Nanobody Design Against Amicyanin from Rhizobium grahamii

Target amicyanin: MLMRHRWSIMVFVLALSAAPAQAQTITVTIEKMMFTPAEVTAGPGDTVEWVNKDIFAHTATVDGSFEVIIPPGKSASIEFKGSRSVDYYCRFHPNMKGRIATPGGDG

Starting nanobody, numbered sequentially along the chain: EVQLQASGGGLVQPGGSLRLSCAASGIISSIIFMSWYRQAPGKQREVVATILNDGDTKYQDSVEGRFTISRDMAKNTVYLQMNSLKPEDTAVYFCNALVLYRGARMYWGQGTQVTVSS

Co-folded model of the target and the binder:
């Protein structure tokens, strides 16, 4: 006496609605001559904002690309274009260094 | 190009007062803000006070409450009123301007000596 099992394959169609990517503001604090965090991740269209808690000016400089002046006790920002990761420095304090990395690396 | 002329240094007793002046000339419309720095013998130059174009002021902790930075827009001159002077305020004082002209640049005046001793 053979019992036959019929296997019904139920295909679950998971409708994944991708939420639209939201532009973000990524904050870097400047205090005591340091960018904190020293590395951040930002994608195209994100804003990178520097908040300067020092009493002297700093810049976020990438030669040939951008230079953001951040006055004492003030904030300044740029929209990150995001084609590749960049290393930046303060023009007035060249040993002050930071990095904006792209998601998925430099491809 | 920006030129800065600092003056007003001198010898004073502890507890005394001095007023430094810094006159700016040249392409002054490019100045973002102006500062006073000082350098004591054997030490690195350090910022003392800054006045921004919007009038906000910032001070090093050791001088806050004793020093006041101000400006006269008509004379393109920035002042540092130094009250309750202490021997540790002895230094050469320098006027500085941060300028945005084809990039960020700092321009420096000649130093003016401040000596606080009895």
């Amino acid at each position: 006496m053979l019992m036959r099992h019929r296997w019904s394959i139920m295909v679950f169609v998971l409708a994944l609605s991708a939420a639209p990517a939201q532009a973000q503001t990524i904050t870097v604090t400047i205090e005591k001559m340091m960018f904190t965090p020293a590395e951040v991740t930002a994608g195209p269209g994100d804003t990178v904002e520097w908040v300067n808690k020092d009493i002297f000016a700093h810049t976020a400089t990438v030669d040939g690309s951008f230079e953001v002046i951040i006055p004492p006790g003030k904030s300044a920002s740029i929209e990150f274009k995001g084609s590749r990761s960049v290393d930046y420095y303060c023009r007035f304090h060249p040993n002050m260094k930071g990095r904006i990395a792209t998601p998925g690396g430099d491809g | 190009e920006v030129q800065l002329q600092a003056s007003g240094g001198g010898l004073v007793q502890p507890g005394g007062s001095l007023r430094l002046s810094c006159a700016a000339s040249g392409i002054i419309s490019s100045i973002i803000f102006m500062s006073w720095y000082r350098q004591a013998p054997g030490k690195q130059r350090e910022v003392v006070a800054t006045i921004l174009n919007d009038g906000d002021t910032k001070y090093q902790d050791s001088v806050e409450g004793r020093f006041t930075i101000s400006r006269d827009m008509a004379k393109n001159t920035v002042y540092l009123q130094m009250n309750s002077l202490k021997p540790e305020d002895t230094a050469v004082y320098f006027c500085n301007a941060l300028v945005l002209y084809r990039g960020a640049r700092m321009y420096w005046g000649q130093g003016t000596q401040v000596t606080v001793s009895s």

All structures here are computed, and any gain, loss or tie in binding is a prediction rather than a measurement.

1. Q: What happens when the starting nanobody takes F33→P, D56→S and L100→F? A: Predicted affinity falls sharply. Originally, F33 in CDR1 rests against the target's A57, P71 and P72, D56 in CDR2 forms a salt bridge with target K74, and L100 in CDR3 lies on target I69. The variant cannot be placed reliably. Serine removes a charge and proline restricts the backbone, so either could contribute. The starting design remains the running best.

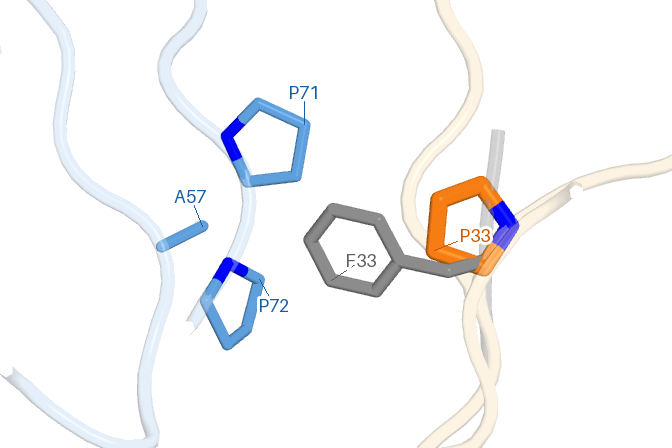
F33→P by target A57, P71 and P72, with the variant laid onto the earlier pose; old side chains are gray, new ones orange and target residues blue. Only one of the repeated predictions is pictured each time, with dashes for its possible hydrogen bonds; the text follows the consensus of the predictions, so the two can differ.

2. Q: How does the nanobody fare with D54→S, Y59→L and A104→V? A: It comes out far behind the running best in the prediction. D54 in CDR2 also pairs with target K74, while Y59 only grazes target I55. A104 in CDR3 nestles against the target's E67 and I69 and hydrogen-bonds to E67 through its backbone. No dependable complex emerges, perhaps because serine loses the salt bridge or branched valine crowds the target strand.

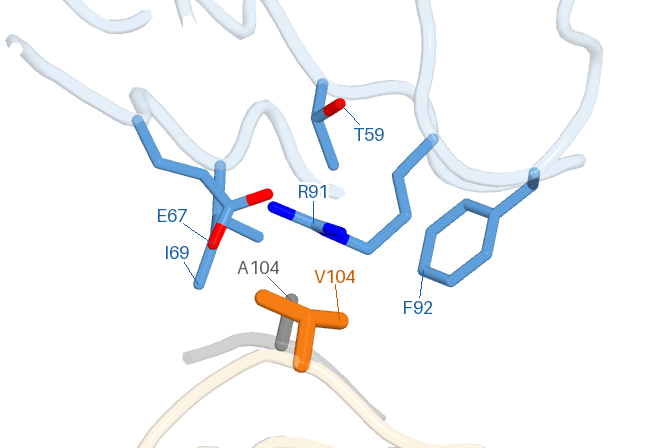
A104→V with target T59, E67, I69, R91 and F92.

3. Q: What do A104→W and M106→F do in CDR3? A: Together they are predicted to be very harmful. They replace a small alanine beside target E67 and I69, and a flexible methionine against target F92, with rigid rings. The new contacts are uncertain, but this patch may lack room for so much bulk. Neither swap is kept.

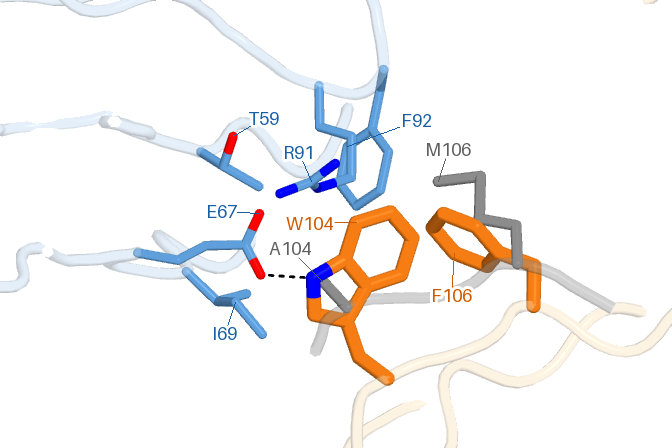
A104→W and M106→F with target T59, E67, I69, R91 and F92.

4. Q: What follows from T50→L, Y59→V and A104→I? A: The design scores far below the running best in the prediction. T50 in CDR2 normally touches target P72, and leucine makes it larger and removes its hydroxyl. Isoleucine adds a branched chain beside target E67 and I69, while valine shortens a residue that hardly reaches target I55. Crowding at 50 or 104 is plausible, though there is no trustworthy pose to confirm it.

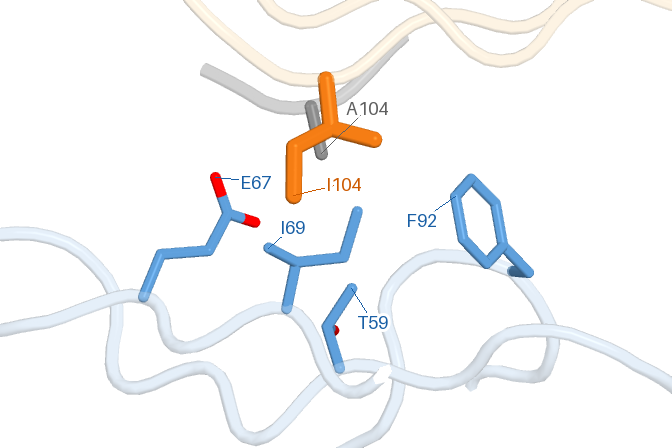
A104→I with target T59, E67, I69 and F92.

5. Q: How does CDR3 respond to L98→E, G103→T and M106→L? A: The swaps are predicted to diminish binding greatly. Beforehand, L98 contacts the target's I69 and F92, M106 shares F92, and G103 just brushes target E67. Afterward the docking is uncertain. A glutamate probably suits these nonpolar partners poorly, although losing glycine's backbone freedom or methionine's reach could also matter.

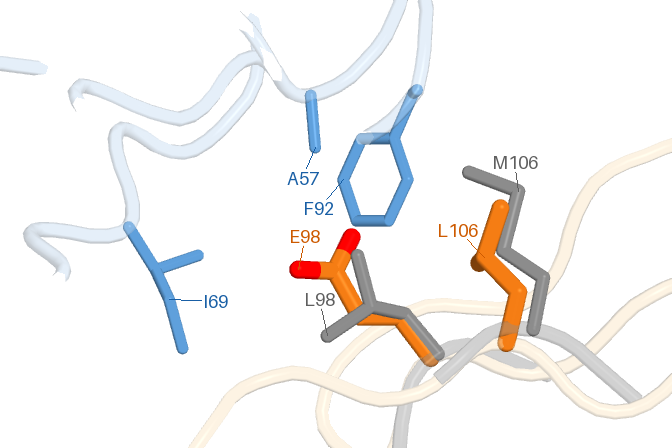
L98→E and M106→L with target A57, I69 and F92.

6. Q: What is the effect of T50→Y, D54→Q and D56→S in CDR2? A: Predicted affinity drops steeply. Both aspartates that pair with target K74 become neutral, and a large ring replaces the threonine against target P72. No convincing arrangement is found. Leaving the lysine without its acidic partners is a likely cost, but a clash from tyrosine cannot be excluded.

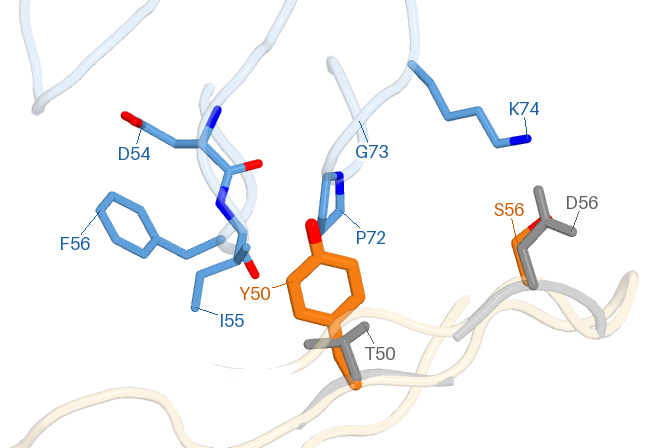
T50→Y and D56→S laid onto the earlier pose, with the target's D54, I55, F56, P72, G73 and K74.

7. Q: Where do D54→G and Y59→E leave the design? A: Far behind the running best, according to the prediction. Glycine removes a side chain that bridges to target K74 and may loosen CDR2. Glutamate brings a charge to a position that only skims nonpolar target I55. The binding mode becomes unclear, which suggests that an acid at 59 does not make up for the one lost at 54.

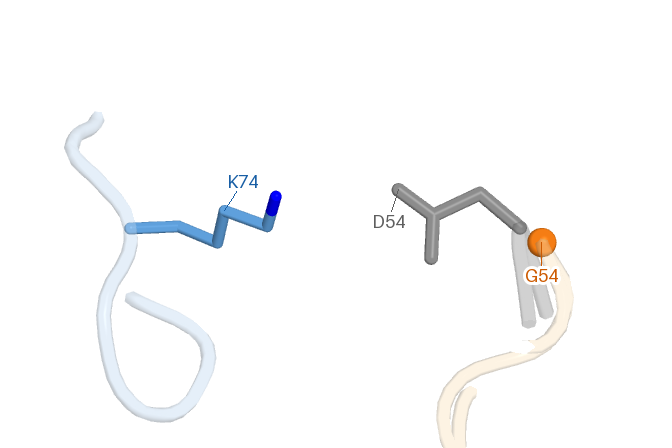
D54→G with target K74.

8. Q: What comes of L52→D with A104→M? A: The pair is predicted to be strongly harmful. L52 in CDR2 lies against target K74, whose long hydrocarbon stem can suit a leucine. Aspartate offers an opposite charge but less nonpolar surface, and sits close to the binder's own D54 and D56. Methionine meanwhile needs more room than alanine beside target E67 and I69. The model gives no reliable geometry, and either swap could be responsible.

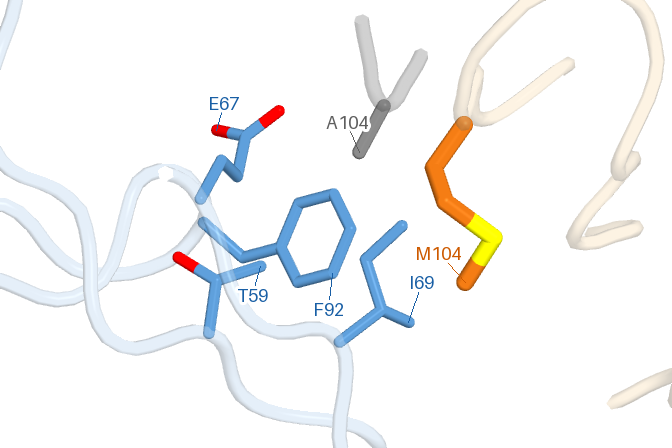
A104→M with target T59, E67, I69 and F92.

9. Q: How do D54→T and L98→F compare with the running best? A: They score far below it in the prediction, and the complex is poorly defined. Threonine cannot reproduce the salt bridge to target K74. Phenylalanine keeps position 98 nonpolar, but its broad ring may not fit where leucine meets target I69 and F92.

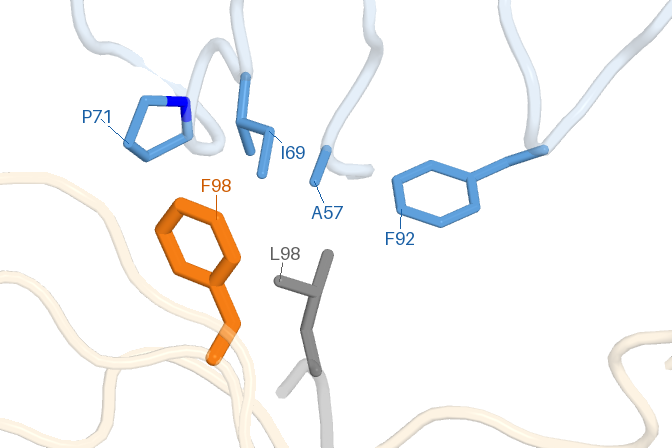
L98→F with target A57, I69, P71 and F92.

10. Q: What happens with D54→Q and L100→Y? A: Predicted affinity falls, though less steeply than in the preceding designs. Q54 makes no lasting contact with the target, where aspartate bridged to K74. Y100 rests on target I69 just as leucine did. The missing salt bridge is therefore the likelier cause, although the swaps are not tested separately.

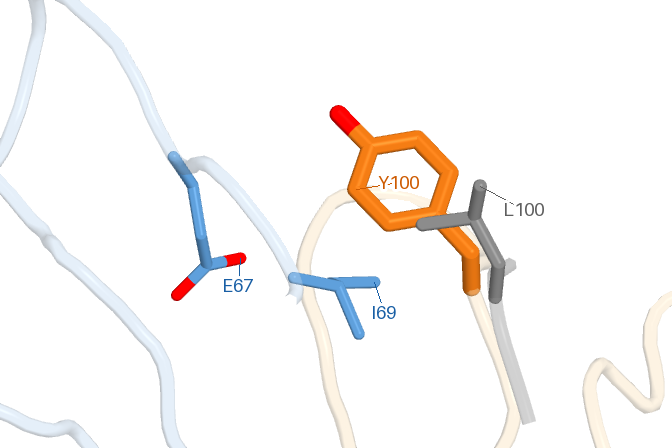
L100→Y with target E67 and I69.

11. Q: What do L52→T and A104→V bring? A: They are predicted to diminish binding. Threonine offers less nonpolar surface than leucine to target K74, and valine branches close to the backbone that hydrogen-bonds with target E67. The variant's placement is too uncertain to tell which matters more. The starting design is still the running best.

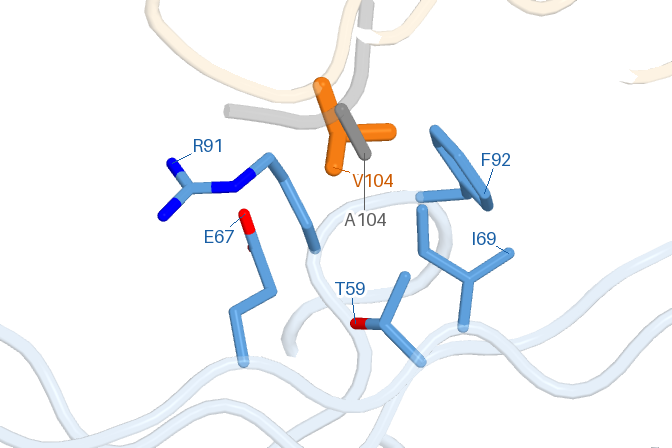
A104→V with target T59, E67, I69, R91 and F92.

12. Q: How does the design respond to I32→V, F33→L and A104→P? A: It comes out ahead in the prediction and becomes the running best, carrying all three swaps forward. Position 32 in CDR1 has no stable target contact before or after. L33 keeps target P72 but gives up A57 and P71. P104 loses the backbone hydrogen bond to target E67, yet stays against E67 and I69 and also reaches target F92. Elsewhere, binder T50 gains a hydrogen bond to the backbone of target I55, and binder L98 leaves I69. Proline's compact ring may steady CDR3, but no single swap can be credited.

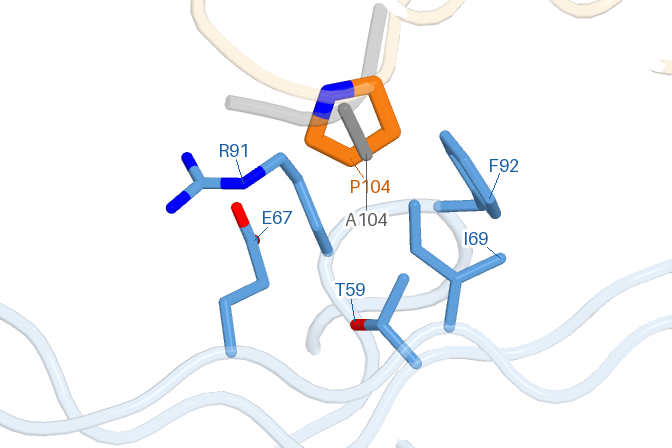
A104→P with target T59, E67, I69, R91 and F92.

13. Q: What is the result of L52→F, Y59→L and P104→N? A: Predicted affinity falls far below that of the new running best. There, L52 touches target P72 and K74, P104 meets target E67, I69 and F92, and Y59 only grazes target I55. The variant finds no dependable position. Phenylalanine may be too bulky at 52, and polar asparagine may match the isoleucine and phenylalanine poorly.

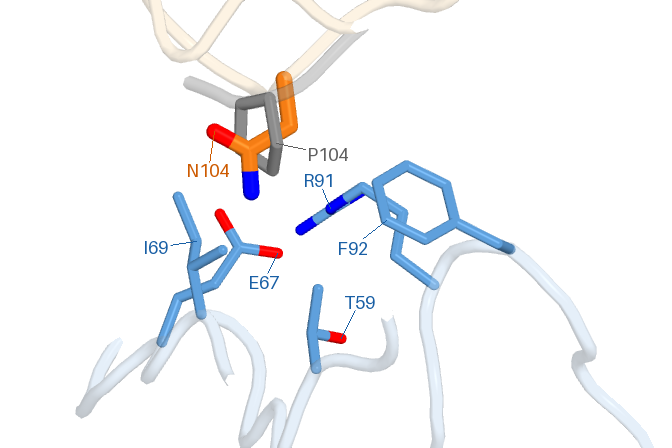
P104→N laid onto the earlier pose, with target T59, E67, I69, R91 and F92.

14. Q: What do Y59→G and P104→A change? A: The pair is predicted to be harmless, roughly tying the running best, which stays in place. G59 skims target I55 as tyrosine did. A104 regains its backbone hydrogen bond to target E67 and still touches E67 and I69, but loses F92. Binder L33 and L52 shift from target P72 to P71, V32 reaches target I69, and T50 loses its hydrogen bond to I55. These trades appear to balance, suggesting that neither Y59 nor P104 is essential.

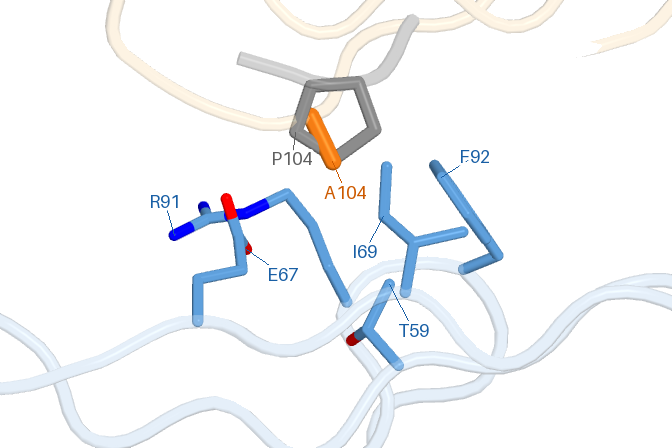
P104→A with target T59, E67, I69, R91 and F92.

15. Q: How do I28→T and L100→N fare? A: They are predicted to boost binding, and both pass into the new running best. Position 28 in CDR1 makes no persistent target contact with either side chain, and N100 lies on target I69 as leucine did. Polar residues may suit partly exposed positions, but these contacts do not explain the gain or show which swap supplies it.

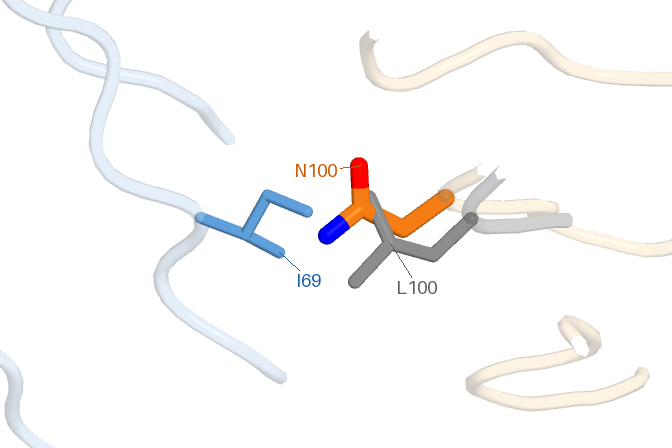
L100→N with target I69.

16. Q: What follows from L52→W, L98→F and P104→E? A: The combination is predicted to be very harmful, and the running best stands. Large rings replace L52, against target P72 and K74, and L98, against target F92. Glutamate replaces a proline that now touches the target's T59, E67, I69 and F92. No credible pose results. Crowding by the rings and repulsion from E67 are both plausible.

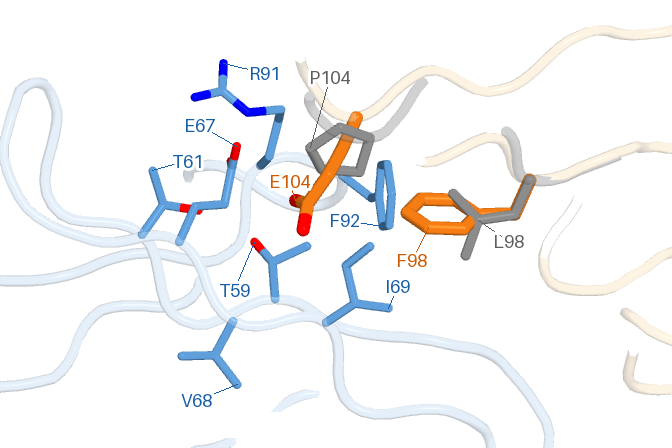
P104→E and L98→F laid onto the earlier pose, with target T59, T61, E67, V68, I69, R91 and F92.

Design 15 is the best overall, carrying I28→T, I32→V, F33→L, L100→N and A104→P. It comes out far ahead of the start in the prediction, and its modelled interface is moderately confident.

Final nanobody: EVQLQASGGGLVQPGGSLRLSCAASGITSSIVLMSWYRQAPGKQREVVATILNDGDTKYQDSVEGRFTISRDMAKNTVYLQMNSLKPEDTAVYFCNALVNYRGPRMYWGQGTQVTVSS

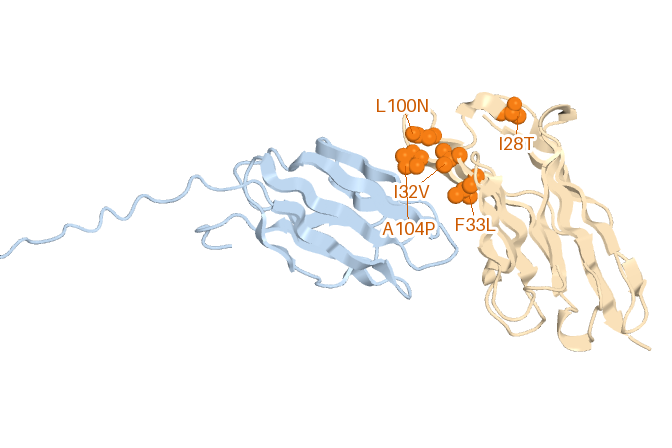
The final complex, with the target pale blue, the binder pale orange and side chains that differ from the start as orange spheres.

What does this target want from a binder? Since every design combines swaps, these preferences are inferred. Around target K74, the predictions favor aspartates at binder positions 54 and 56 for salt bridges, with L52 lying against K74 and P72. Target P72 also meets binder L33, T50 and K58. The target's I55 and F56 take the nonpolar framework residue V47, while I55 also touches K58 and hydrogen-bonds through its backbone to T50.

In CDR3, the predictions favor compact proline or alanine at 104, facing target E67 and I69, and nonpolar L98 and M106 against target F92. Position 100 seems more permissive, since leucine, tyrosine and asparagine all reach target I69, with asparagine in the best design. Binder position 59 appears to need little from its side chain.

The predictions argue against neutralizing binder D54 or D56, enlarging T50, replacing L52 or L98 with rings or acids, and putting branched, bulky or polar side chains at 104.